User: How does this starting minibinder sit on its target, a Hint domain-containing protein from Rhodobacterales?

Target: MNSSDLPKSYGDASTLQDRHLLDSTGIFAGTSVMTLDGLLSVEYLSPGDRVVTRSGAVILREILSGRVCTETYAIRSDVLGLFDSEKEMALPADQKILIRDQLAKQLTGKNYALIPASQLAPLNGVTRRDAMPLQMYSLIFENDEICYAGGLELLCPANPKRSNSIALI

Starting binder: DLEEFIEYIKLMIKYFKYFLEYVEENDDDDDDDEEKVLEMRRIFTRAMKKAIERYLKKVKEENQ

In silico complex, binder last:
């Protein structure tokens, strides 16, 4: 990096954020999350809020956020049986989704499975999209929790993988 | 508007239905499952009540 005024960089933002997000999970801005106060967009959540999970209403301990540029997987809720609509939810590749019944059995042999979004392609209704800039939020609870967001059941690991860098765009 | 609010409520009801359909069972009696179901019913009811209250407040303000 040049020392002249330090705002200069050698690459665009896509170069920096790839390291941060290769192992991360998260929920993109605009996604509704089920809370004790109803469905709230993820960007309006704060530590101390009570989020509805499969374990109950659980206190949100921490929120990690950043602007990221990573490949995403657009998932139609009708593929997973949650909505009868063509609305899509974008997720980063490593975000695990709770899959149930015949789809879980087909993919894993189990009645329930946590499956990364990337492994749901090439299912009908799951589309890989090239990297684009998005604001992402990782919800941190005391334990691993499964929350309800965007028509899906999403794993929020208590100890998401760390990155050596902050995503910059 | 009312159509968006109805979809909002339907989503919360669908989440509760999915919780009920796939409550994990142990080899034990149903006692732990029953308590968990009752707790989750209270939680979902609270969230839906809050959503309804918020919507009704919004409608009042639009009619003023």
């Amino acid at each position: 990096m040049n020392s002249s005024d330090l705002p200069k960089s050698y690459g665009d933002a896509s170069t920096l954020q790839d390291r941060h997000l290769l192992d991360s999970t998260g929920i993109f801005a605009g996604t509704s999350v089920m809370t004790l106060d109803g469905l709230l967009s993820v960007e309006y959540l704060s530590p101390g809020d009570r989020v509805v999970t499969r374990s109950g209403a659980v206190i949100l301990r921490e929120i990690l956020s950043g602007r990221v540029c990573t490949e995403t997987y657009a998932i139609r809720s009708d593929v997973l049986g949650l909505f009868d609509s063509e609305k899509e939810m974008a997720l980063p590749a490593d975000q695990k989704i709770l899959i149930r019944d015949q789809l879980a059995k087909q993919l894993t042999g189990k009645n329930y499975a946590l499956i990364p979004a990337s492994q749901l392609a090439p299912l009908n209704g799951v589309t890989r999209r090239d990297a684009m800039p998005l604001q992402m939020y990782s919800l941190i609870f005391e334990n691993d929790e499964i929350c309800y967001a965007g028509g899906l059941e999403l794993l929020c690991p208590a100890n998401p993988k760390r990155s050596n860098s902050i995503a910059l765009i | 508007d009312l159509e968006e609010f109805i979809e909002y409520i339907k989503l919360m009801i669908k989440y509760f239905k999915y919780f009920l359909e796939y409550v994990e069972e142990n080899d034990d009696d149903d006692d732990d499952d029953e308590e968990k179901v009752l707790e989750m019913r209270r939680i979902f009811t609270r969230a839906m009540k809050k959503a309804i209250e918020r919507y009704l407040k919004k409608v009042k303000e639009e009619n003023q």

Advisor: It lays two helices across the target. On the first, Y8, L11, M12, Y15 and Y18 cover a largely nonpolar patch that includes the target's M34, L39, L82, F83 and Y148. On the second, I43, F44 and A47 meet the target's L36, V52 and neighbouring residues. All structures and binding effects here are computed, with a model scoring each interface, and none is measured. Each variant is compared with the reference, the best design so far.

User: The first variant combines Y22L and R46F. Binder Y22 touches the target's Y112 and forms a backbone hydrogen bond with its R54, while binder R46 lies against target L36, near target R50. What happens?

Advisor: The pair is predicted to be helpful, and this variant becomes the reference. L22 nestles among the target's R54, L98, R100 and Y112, and F46 keeps the L36 contact. A better fit at 22 and the removal of a positive charge near R50 may both contribute.

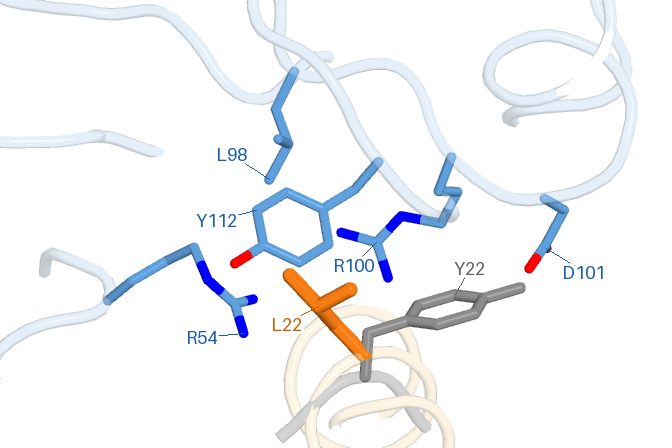
Y22L beside target R54, L98, R100, D101 and Y112, with the old side chain gray, the new one orange and target residues blue. Each close-up shows one of several predicted models, with close polar atoms joined by dashes; a bond that most other predictions lack is treated as absent in the text.

User: What about L22W with A47L? L22 has those four partners, and A47 rests on target L36.

Advisor: This is far inferior by the score. W22 loses target L98 and R100, although L47 adds target M34. Both replacements are larger, so crowding is a plausible cause.

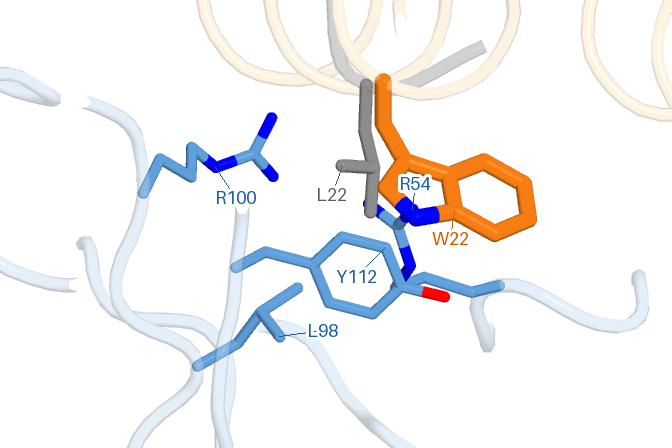
L22W with target R54, L98, R100 and Y112.

User: And A47V with R54E? A47 touches target L36, while the binder's own R54 forms a salt bridge and a backbone hydrogen bond with target D37.

Advisor: They are predicted to be very harmful, leaving no reliable binding pose. Glutamate could repel D37, and branched valine may fit poorly where alanine sits.

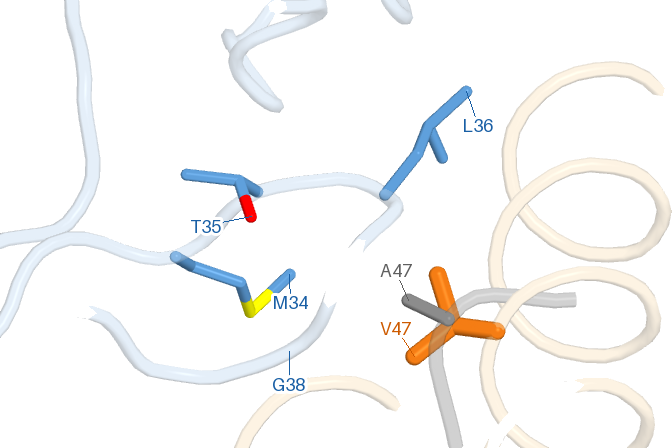
A47V with target M34, T35, L36 and G38.

User: Take M12G and Y18D. M12 contacts target M34 and L39. Y18 touches target L82, F83, R100 and E153, with backbone hydrogen bonds involving L82 and R100.

Advisor: By the score, the variant is far inferior. The binder shifts, and neither new residue keeps a stable contact. Both substitutions remove nonpolar surface, and glycine may also weaken the helix.

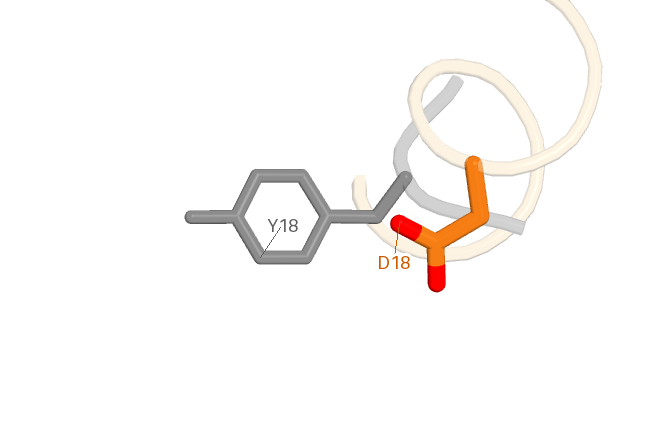
Y18D, with the old binder overlaid on the new pose and no target residue near enough to draw.

User: How do Y8R and R54K fare? Y8 lies against target L39 and hydrogen-bonds to its backbone, and binder R54 pairs with target D37.

Advisor: They are predicted to be very harmful. The pose moves, and neither R8 nor K54 holds on to the target. Arginine seems a poor partner for L39, and lysine may not reproduce arginine's hydrogen bonding despite sharing its charge.

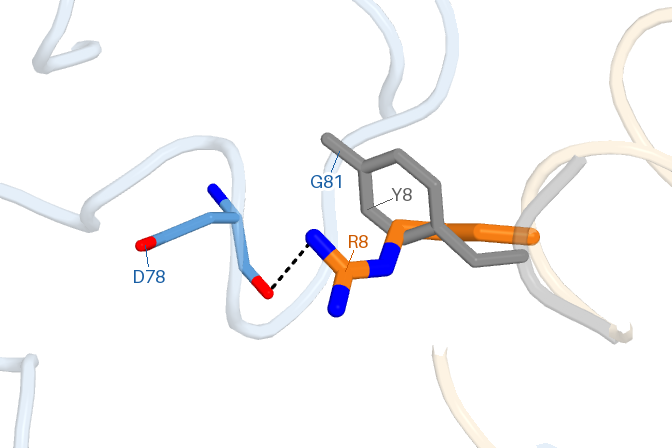
Y8R with target D78 and G81, the old binder overlaid on the new pose.

User: Consider I43P with K50H. I43 sits against target V52, G56 and A57, while K50 only grazes target L36 and D37.

Advisor: The result is far inferior by the score, with no dependable pose. Proline is the likelier culprit, since it disrupts helical hydrogen bonding, but its effect is not isolated.

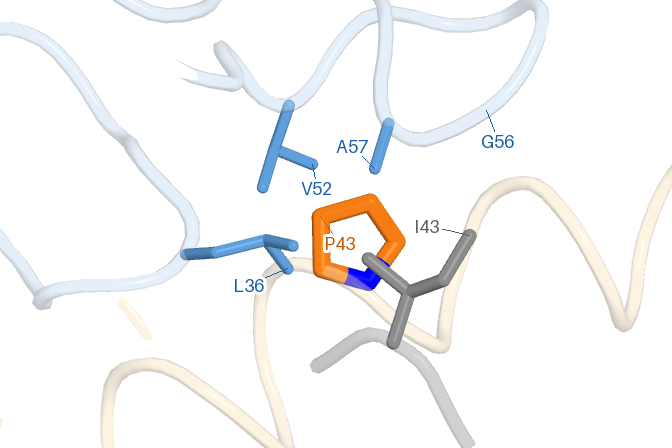
I43P with target L36, V52, G56 and A57, the variant overlaid on the earlier pose.

User: What if Y8F accompanies R54N, at the binder positions that hold target L39 and D37?

Advisor: That combination is predicted to be very harmful, and the model cannot place the binder with confidence. Phenylalanine lacks tyrosine's hydroxyl, and asparagine lacks arginine's reach and charge, so two polar anchors may go at once.

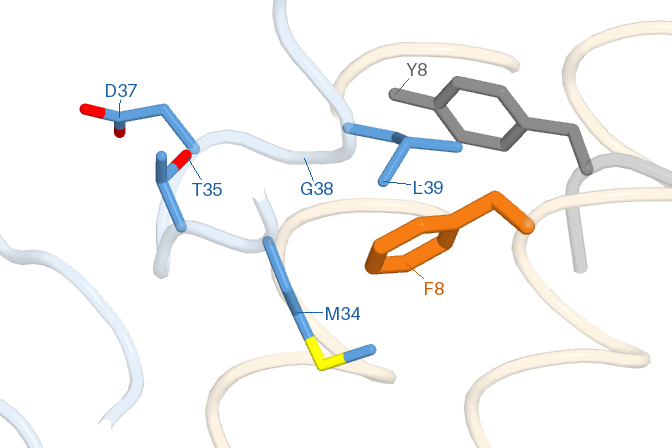
Y8F with target M34, T35, D37, G38 and L39.

User: And K36N with R54F? Binder K36 touches target S55 and hydrogen-bonds to its backbone, and binder R54 has its D37 salt bridge.

Advisor: This variant is far inferior by the score and has no trustworthy pose. Phenylalanine cannot form a salt bridge. Every replacement of binder R54 so far gives up the arginine and fares badly, though always alongside another substitution.

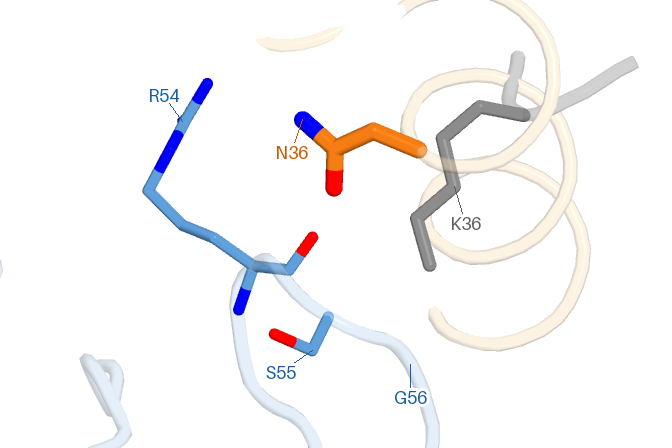
K36N with target R54, S55 and G56, the variant overlaid on the earlier pose.

User: What do E25L and E39Y do? Binder E25 is near the target's similarly charged D101, and binder E39 just brushes target S55.

Advisor: They are predicted to be harmless, with about the same result as the reference, which stays. L25 skims target D101 and N111, and Y39 meets target G56, while binder K36 loses S55 and I43 loses G56. These edge positions may matter little, or gains and losses may cancel.

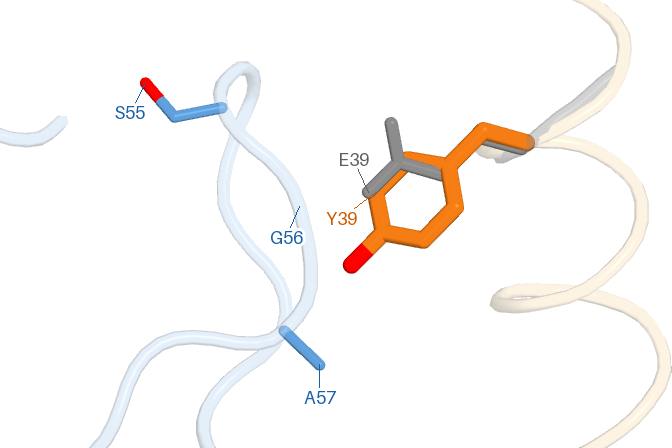
E39Y with target S55, G56 and A57.

User: Now Y15W with E39N. Y15 contacts target M34, Y148 and G151, hydrogen-bonding to the G151 backbone, and E39 has its faint S55 contact.

Advisor: The pair is inferior by the score. W15 keeps M34 and Y148, reaches target V52 and hydrogen-bonds to the backbone of target T53 instead, while N39 has no lasting contact. The pose shifts and binder M12 loses target L39, suggesting that the larger ring fits only by moving the binder.

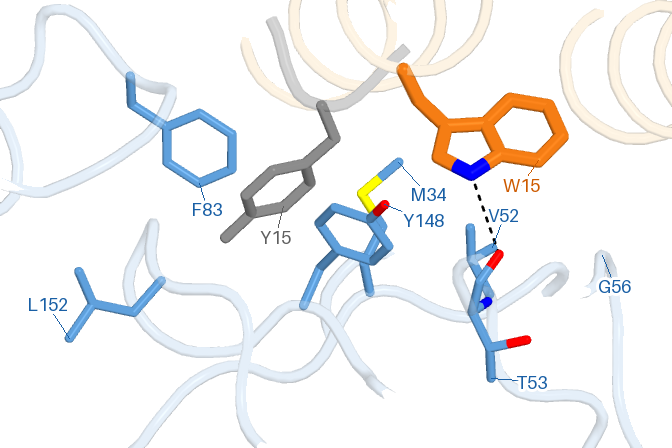
Y15W with target M34, V52, T53, G56, F83, Y148 and L152.

User: How about L22Q and V23L? L22 sits among target R54, L98, R100 and Y112, and V23 scarcely reaches that same R54.

Advisor: Together they are predicted to be very harmful, and no convincing pose remains. Polar glutamine may suit the site by L98 poorly, though added bulk at 23 could also contribute.

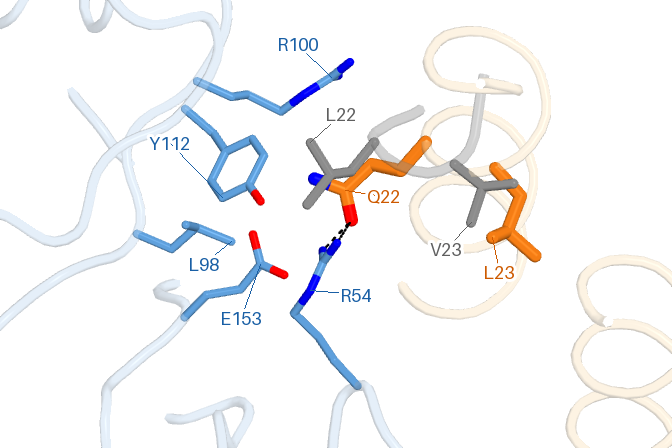
L22Q and V23L with target R54, L98, R100, Y112 and E153.

User: What comes of Y15F with K36T? Y15 bonds to the backbone of target G151, and K36 to that of target S55.

Advisor: The variant is far inferior by the score, without a reliable pose. Since the S55 contact disappears harmlessly in the E25L and E39Y variant, suspicion falls on the missing hydroxyl at 15. Threonine could also unsettle the helix.

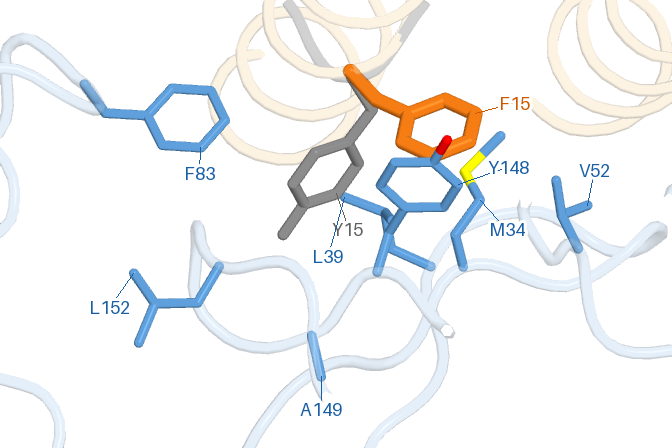
Y15F with target M34, L39, V52, F83, Y148, A149 and L152, the variant overlaid on the earlier pose.

User: And M40N with A47Q? M40 lies over target G56, and A47 against target L36.

Advisor: These are predicted to be very harmful, leaving the binder's placement uncertain. Both put polar groups where nonpolar ones meet the target. Like leucine and valine, glutamine may simply be too large for position 47.

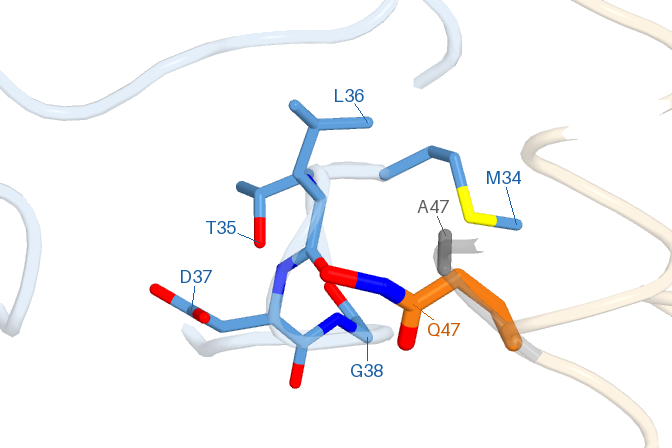
A47Q with target M34, T35, L36, D37 and G38.

User: Suppose E25L comes with F44L. E25 is close to target D101, and F44 covers target M34, V52 and Y148.

Advisor: By the score this is far inferior, and no credible pose emerges. E25L is tolerated alongside E39Y, which points toward F44L. Leucine probably cannot fill the space that the aromatic ring occupies.

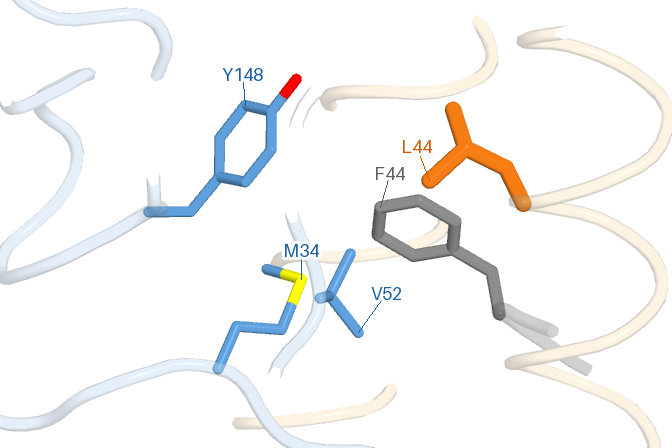
F44L with target M34, V52 and Y148.

User: What about Y8F with K36R? The original residues hydrogen-bond to the backbone of target L39 and S55, respectively.

Advisor: The pair is predicted to be very harmful, again with no dependable pose. K36R keeps the charge, and both Y8F variants fare badly, so the tyrosine hydroxyl probably matters.

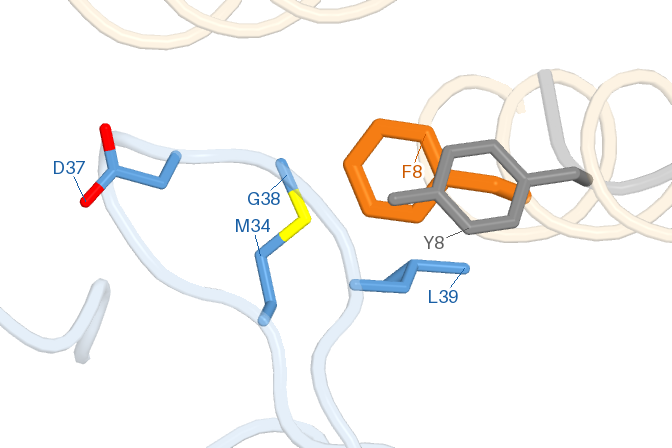
Y8F with target M34, D37, G38 and L39, the variant overlaid on the earlier pose.

User: Consider Y18L and F46Y. Y18 touches target L82, F83, R100 and E153 and hydrogen-bonds to the L82 backbone, while F46 rests on target L36.

Advisor: This variant is superior by the score and becomes the reference, carrying L22 with it. L18 keeps L82, R100, E153 and its backbone bond to R100, but gives up F83 and the L82 hydrogen bond. Y46 stays on L36. The contacts do not explain the gain, though they suggest that position 18 can manage without a hydroxyl.

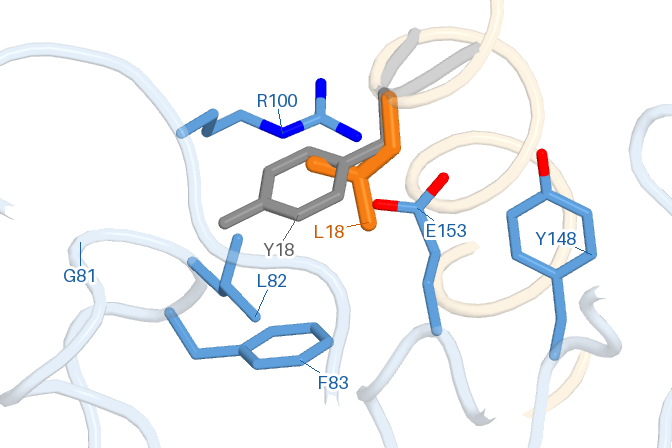
Y18L with target G81, L82, F83, R100, Y148 and E153.

User: How do K14R and L22Y compare? K14 touches target L82 and F83 and bonds to the L82 backbone. L22 now contacts target R54, L98 and Y112.

Advisor: They are predicted to be harmful. R14 keeps both neighbours but moves its hydrogen bond to the backbone of target G81, and Y22 loses L98. As with tryptophan, the ring may fit less snugly than leucine.

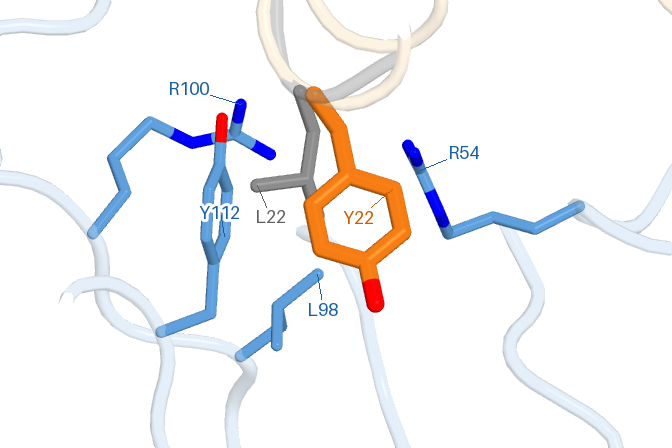
L22Y with target R54, L98, R100 and Y112.

User: And L22Y with Y15H? L22 has the same three partners. Y15 now contacts target M34, L39, Y148 and G151, bonding to the backbone of G150 and G151.

Advisor: That variant is far inferior by the score. H15 keeps Y148 and the G151 bond and gains a hydrogen bond to target E153, but leaves M34 and L39. The pose shifts, Y22 meets target Y112 and I169, and binder L11 and M12 lose target L39. New polar contacts apparently cannot make up for the lost nonpolar ones.

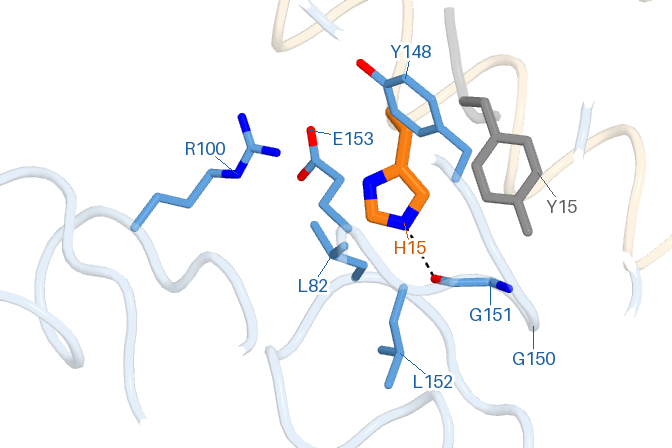
Y15H with target L82, R100, Y148, G150, G151, L152 and E153.

User: What if L22Y accompanies E7D? E7 has no consistent target contact, while L22 touches target R54, L98 and Y112.

Advisor: The combination is predicted to be harmful. D7 only grazes target K87, and Y22 keeps just target R54, which binder F19 loses. With position 7 so peripheral, tyrosine at 22 is the likelier cause.

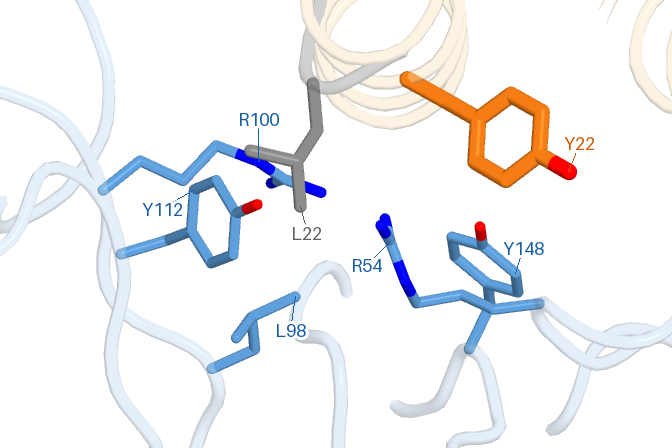
L22Y with target R54, L98, R100, Y112 and Y148.

User: Which design is best overall?

Advisor: The one carrying Y18L, Y22L and R46Y relative to the start. It is superior to the starting design by the score, and its interface is predicted with confidence.

Final binder: DLEEFIEYIKLMIKYFKLFLELVEENDDDDDDDEEKVLEMRRIFTYAMKKAIERYLKKVKEENQ

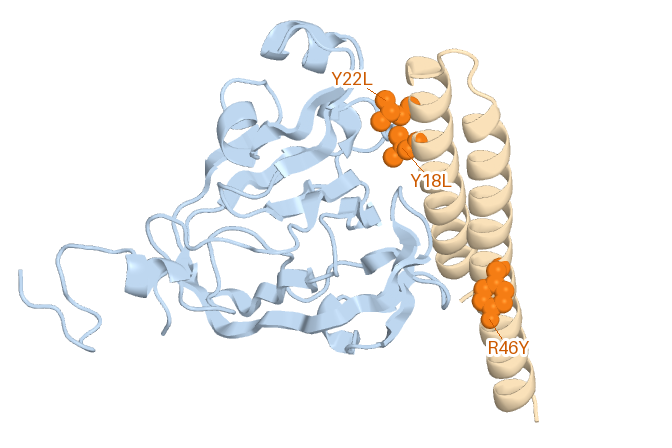
The final complex, with the target pale blue, the binder pale orange and side chains that differ from the start as orange spheres.

User: So what does this target want from a binder?

Advisor: The predictions favor nonpolar coverage pinned by a few hydrogen bonds to the target's backbone, although paired substitutions leave each residue's share uncertain.

On the first helix, they favor tyrosine at 8 against target L39 and at 15 by target Y148 and G151, apparently for both ring and hydroxyl. L11 and M12 cover the nonpolar patch nearby. Leucine suits 18, beside target L82, and 22, where it reaches target L98.

On the second helix, they favor I43 and an aromatic F44 over target V52, an uncharged ring at 46 and a small alanine at 47 against target L36, and arginine at 54 facing target D37. Binder positions 25 and 39 look more tolerant.

The predictions argue against larger residues at 47, aromatic or polar ones at 22, glycine or proline within the contacting helices, and negative charge at 18 or opposite target D37.